The starting design was a 63-residue minibinder of three helices, set against a DUF4251 domain-containing protein from Mucilaginibacter.

Target sequence: MMKKYLLAVIMLFLGFSKVQAQHINFQDMLSLVGASTAQINQFLTVGKKFEFLSTDMTQGIPVNKYQNRYGADGFRETVITGMGTRQVDGKVLHVLSYTTTSVKHINELIKQITKYGYPLTFKGNDNDKMIRTYESDLYSVAVYTPLPGKSGYYSVEVHEKRLITLD

Starting binder sequence: SREAKFRKIRKLADEIEEALKQGNIGKAAPLFRRLLKTAGDDPELRQIALAMVFFILQIAASQ

The binder met the target with its first and third helices. On helix 3, Phe55 lay against target Ser31, Leu32, Ala35, Gln39 and Phe43, and Ile59 against Gln39, Gln42 and Phe43. Nearer the start of that helix, Ile48 rested on target Tyr139, and Glu44 hydrogen-bonded to target Tyr118 and Ser136. The contacts of helix 1 were mostly polar: Arg2 and Arg10 formed salt bridges with target Asp137 and Glu160, while Asp14 and Glu17 hydrogen-bonded to target Gln39.

All structures and effects described here came from computation, and none was measured experimentally. Each variant was compared with the template, meaning the best design up to that point, and all mutations were in the binder.

Glu44Asp, in helix 3, was predicted to impair binding. The glutamate had hydrogen-bonded to Tyr118 and Ser136 in the target's loops. Aspartate, one methylene shorter, still touched target Leu138 but lost those bonds and sat near the like charge of target Asp137. Binder Phe6 also moved from target Tyr139 to Leu163. The carboxylate probably needed the longer side chain to reach its partners, and the starting design remained the template.

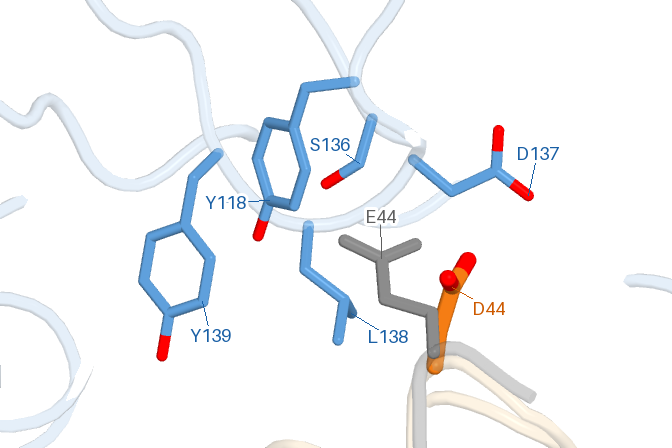
Glu44Asp with target Tyr118, Ser136, Asp137 and Leu138, showing the old side chain in gray, the new one in orange and the target's residues in blue. Each close-up shows one of several predicted models, with close polar atoms joined by dashes; only those that persist from model to model count as bonds in the text.

Gln47Asn, a turn further along helix 3, was computed to be favorable and was carried forward. Both amides lay against target Tyr116, so the contacts did not explain the gain. A shorter side chain has less flexibility to lose on binding, which may have contributed.

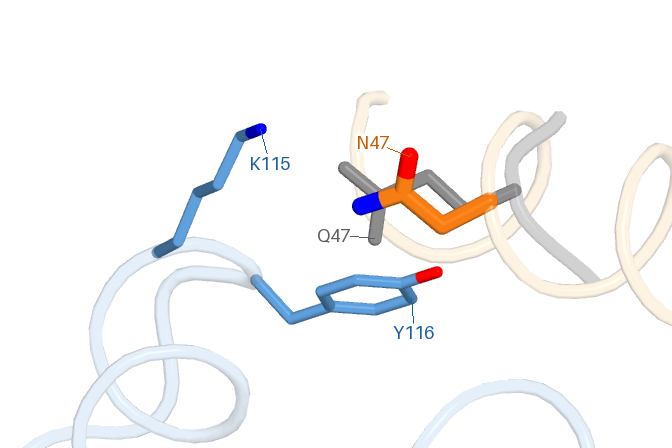
Gln47Asn with target Lys115 and Tyr116.

The helix 3 pair Glu44Gly/Phe55Leu was predicted to impair binding severely and was discarded. The variant could not be placed on the target with any confidence, so its contacts could not be read. Glycine removed the side chain that had bonded to target Tyr118 and Ser136, and it also tends to destabilize helices. Leucine offered less surface than the ring that had spanned the target from Ser31 to Phe43. Either mutation, or both, could have been responsible.

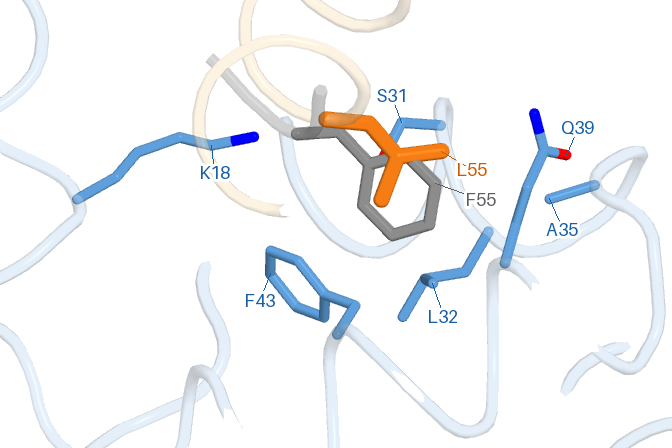
Phe55Leu with target Ser31, Leu32, Ala35, Gln39 and Phe43.

With Met52Phe, in the middle of helix 3, binding was predicted to improve. Methionine had only grazed target Ser31, whereas phenylalanine packed against it. The broad, rigid ring plausibly filled space that the flexible methionine had left open. This variant became the template.

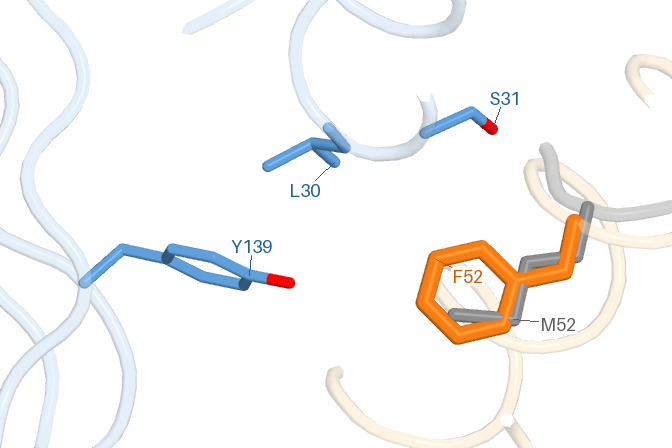
Met52Phe with target Leu30, Ser31 and Tyr139.

Gln58Glu, late in helix 3, left predicted binding essentially unchanged and was not adopted. Glutamate kept the glutamine's contact with target Phe43 and added one with Leu14. The two side chains are nearly the same shape, which suggested that packing mattered more here than the charge at the tip.

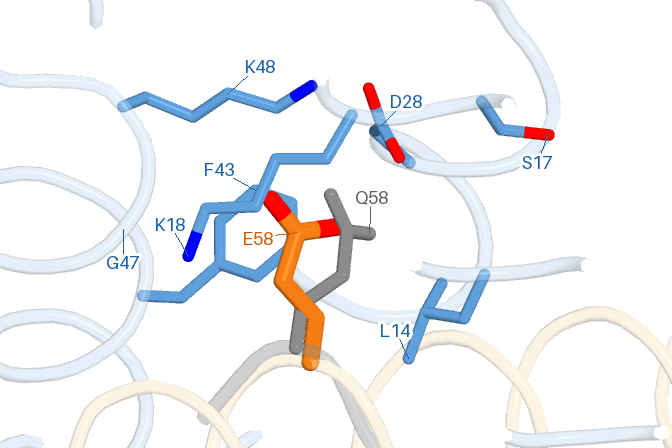
Gln58Glu with target Leu14, Phe43 and Lys48.

Glu3Asp/Arg10Gln, both in helix 1, was computed to be unfavorable and was set aside. In the template, Glu3 formed a salt bridge with target Lys91 and touched Leu163, and Arg10 hydrogen-bonded to the backbone of target Ser31. Asp3 kept only the Leu163 contact, Gln10 found no stable partner, and binder Asp14 lost its bond to target Gln39. Both replacements were shorter and may have lacked the necessary reach, although their effects could not be separated.

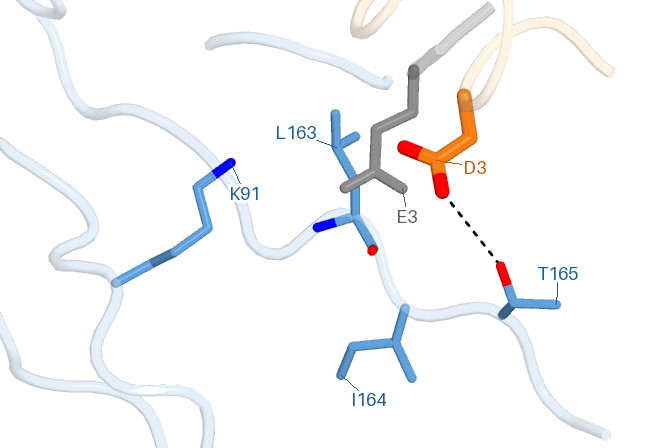
Glu3Asp with target Lys91, Leu163 and Ile164.

Leu57Ile, in helix 3, was computed to be neutral, so the leucine stayed. It had rested on target Phe13, whereas the β-branched isoleucine made no consistent contact with the target. That this loss went unpenalized suggested that the position contributed little.

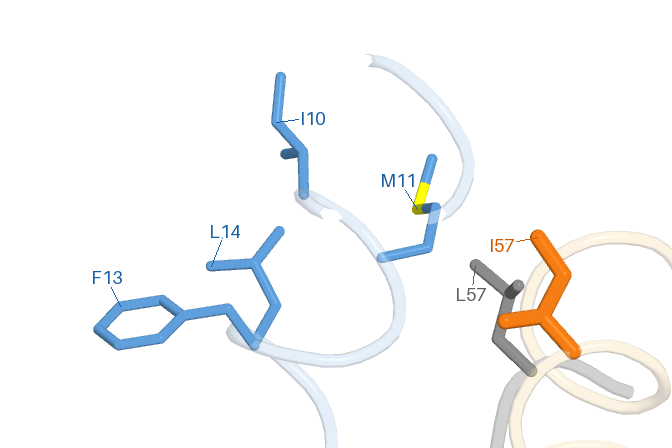
Leu57Ile with target Ile10, Phe13 and Leu14.

For Ile59Thr, near the end of helix 3, the computed effect was strongly unfavorable. Isoleucine had lain across Gln39, Gln42 and Phe43 on one face of a target helix, and threonine reached only Gln42. The hydrogen bond from binder Asp14 to Gln39 disappeared, as did the backbone bond between binder Ser62 and Gln42. A small polar side chain apparently could not cover this patch or hold the neighboring polar contacts in place. The template was kept.

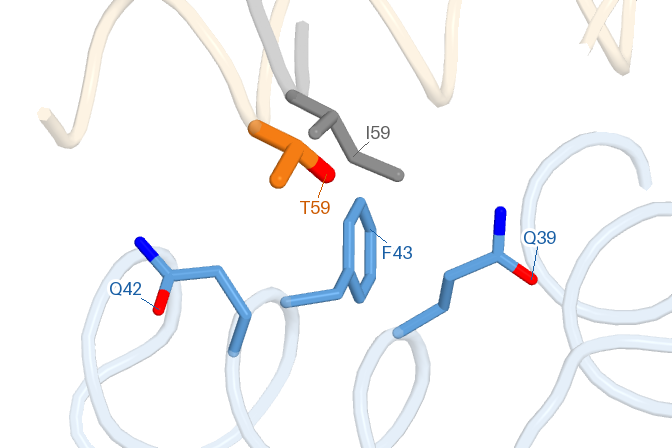
Ile59Thr with target Gln39, Gln42 and Phe43.

Glu17Arg/Phe54Tyr, spanning helices 1 and 3, was predicted to impair binding and was not retained. Glu17 had hydrogen-bonded to target Gln39, which the arginine scarcely reached. Tyr54 preserved the phenylalanine's packing on target Gln27 and added Leu14. Binder Asp14 also lost its bond to Gln39, and Ser62 its backbone bond to Gln42. Disruption around Gln39 was a plausible cause, but neither mutation was tested alone.

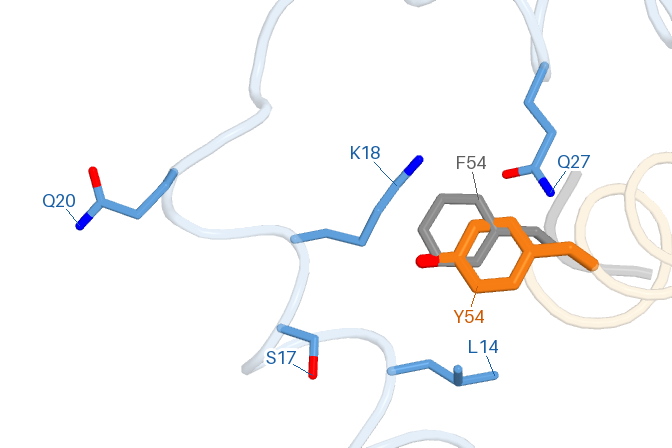
Phe54Tyr with target Leu14, Ser17 and Gln27.

Arg10Lys/Ile59Thr was computed to be highly unfavorable and was dropped. Lysine did not reproduce the arginine's hydrogen bond to the target Ser31 backbone, and threonine again touched only Gln42. Bonds from binder Asp14 to target Gln39 and from Ser62 to Gln42 were lost too. Because Ile59Thr alone had caused a large decline in the same template, it could account for this result, leaving the cost of Arg10Lys uncertain.

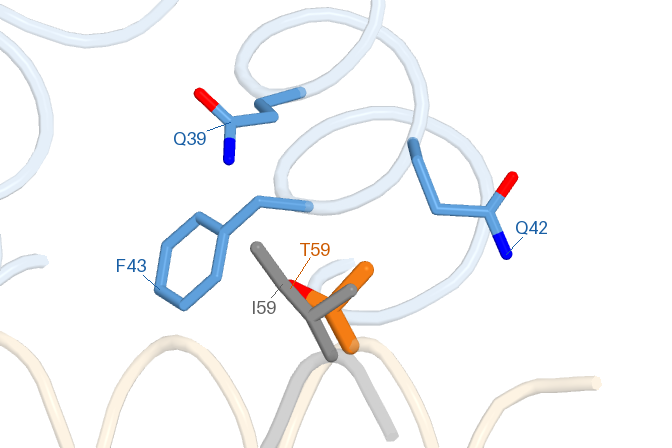
Ile59Thr with target Gln39, Gln42 and Phe43.

Leu35Ala/Phe54Asp was predicted to improve binding and became the template. Binder position 35, in helix 2, made no stable target contact as either leucine or alanine. At position 54, the ring's packing on target Gln27 gave way to a hydrogen bond with the same residue, although the aspartate lay near the like charge of target Asp28. Binder Gln63 also came to rest on target Gln42. A polar partner may have suited the Gln27 amide better than a ring did, but an indirect effect of Leu35Ala could not be excluded.

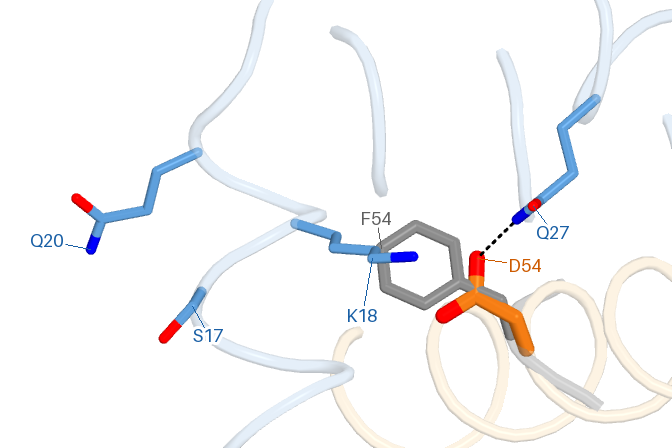
Phe54Asp with target Ser17, Lys18 and Gln27.

Ile25Glu, in helix 2, made no appreciable difference to predicted binding, and the template stood. Isoleucine had no regular contact with the target, while the longer glutamate reached Leu7 near the target's N-terminus. This peripheral contact seemed to be worth little by itself.

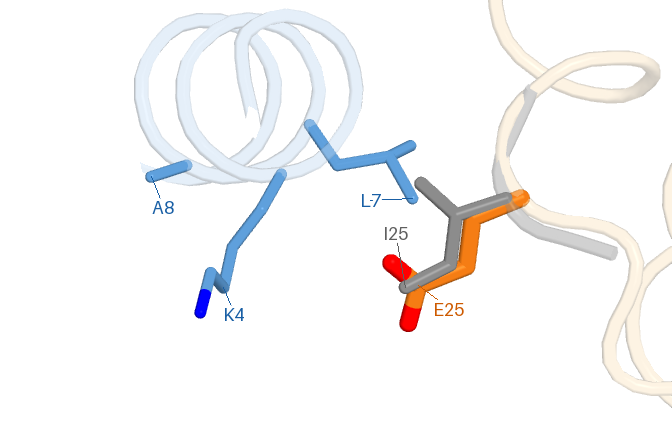
Ile25Glu with target Lys4, Leu7 and Ala8.

Arg2Lys/Ile25Glu was computed to be favorable, and both mutations were carried forward. At the start of helix 1, lysine kept the arginine's salt bridge with target Asp137 and also packed against Asp137 and Leu138. Glu25 again touched target Leu7. Elsewhere, binder Ile48 gained target Leu30, Phe6 lost Tyr139, and Glu44 lost its packing on Tyr118 and drew near Asp137. Since Ile25Glu alone had been neutral, the gain probably came from Arg2Lys, alone or in concert with it. The slimmer lysine may have fitted this target loop more closely.

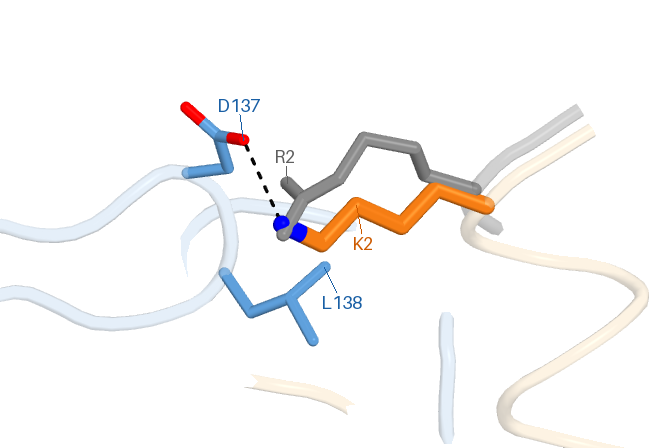
Arg2Lys with target Asp137 and Leu138.

The computed effect of Asn47Asp, in helix 3, was negligible, and asparagine was retained. Aspartate lay against target Tyr116 as asparagine had, while binder Ala29 and Asp54 picked up contacts with target Lys3 and Leu14, respectively. Together with the earlier Gln47Asn result, this suggested that length mattered more than charge beside the tyrosine.

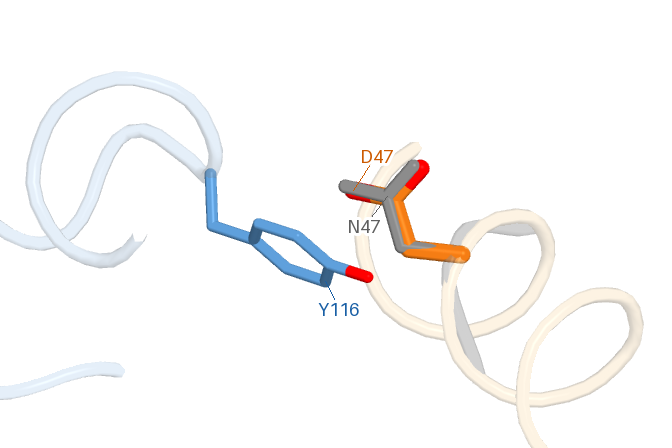
Asn47Asp with target Tyr116.

Asp54Glu, also in helix 3, neither improved nor impaired predicted binding and was not taken up. Glutamate kept the hydrogen bond to target Gln27, added another to Ser17, touched Phe13 and no longer lay close to Asp28. Binder Ala29 again met target Lys3. These apparent gains brought no net benefit, for reasons the contacts did not reveal; either acid seemed to serve.

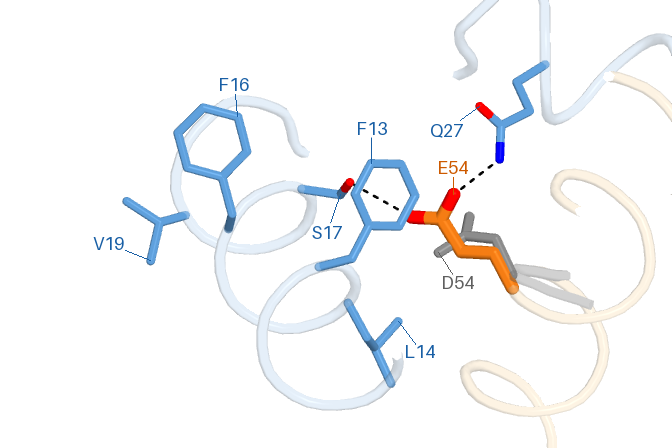
Asp54Glu with target Phe13, Ser17 and Gln27.

Ile59Trp was predicted to impair binding, and isoleucine was kept. Despite its size, tryptophan touched only target Gln42, giving up Gln39 and Phe43. Binder Phe55 lost contact with target Ala35, and Ser62 lost its hydrogen bonds to Gln42. New bonds from binder Gln58 to target Asp28 and Lys48 did not compensate. As both a smaller and a larger residue had fared worse, the site appeared to need a close fit of shape.

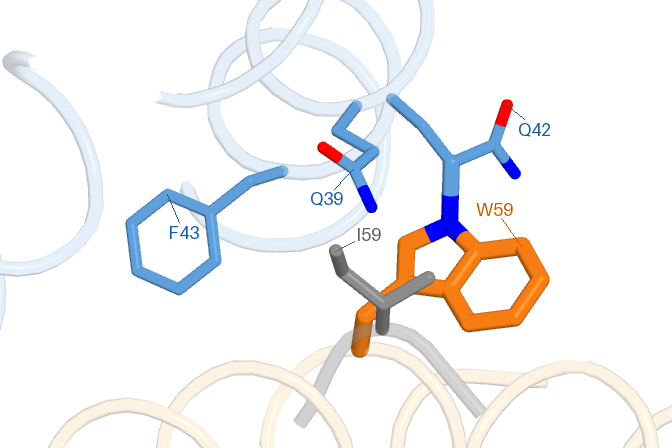
Ile59Trp with target Gln39, Gln42 and Phe43.

The best design overall was the last template, which carried Arg2Lys/Ile25Glu/Leu35Ala/Gln47Asn/Met52Phe/Phe54Asp. It was predicted to bind far better than the starting design, and its interface was modelled with confidence.

Final binder sequence: SKEAKFRKIRKLADEIEEALKQGNEGKAAPLFRRALKTAGDDPELRNIALAFVDFILQIAASQ

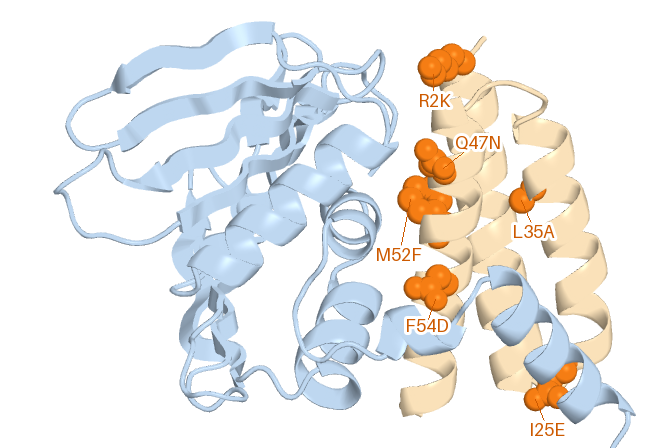
The whole final complex, with the target in pale blue, the binder in pale orange and the side chains that differ from the start as orange spheres.

Taken together, the predictions favored a binder whose third helix laid well-fitted nonpolar side chains across the target surface from Ser31 to Phe43. The clearest preference was for isoleucine at binder position 59, against target Gln39, Gln42 and Phe43. Phenylalanine at 52 was favored against target Ser31, and phenylalanine at 55 lay at the center of the patch, although it was never changed on its own.

Around this core, the predictions favored polar side chains of suitable length: glutamate at 44 to reach target Tyr118 and Ser136, a short asparagine or aspartate at 47 beside Tyr116, and probably lysine at 2 against Asp137. Either acid at 54 could bond to target Gln27. Binder Glu3, Arg10, Asp14 and Glu17 also appeared worth preserving, on less direct evidence; in the final model, Glu3 paired with target Arg162, Arg10 with the Ser31 backbone, and the other two with Gln39. Binder positions 25, 57 and 58 tolerated the substitutions tried. The changes to avoid were a small polar or bulky aromatic residue at 59, a shorter acid at 44, and the joint loss of Glu44 and Phe55.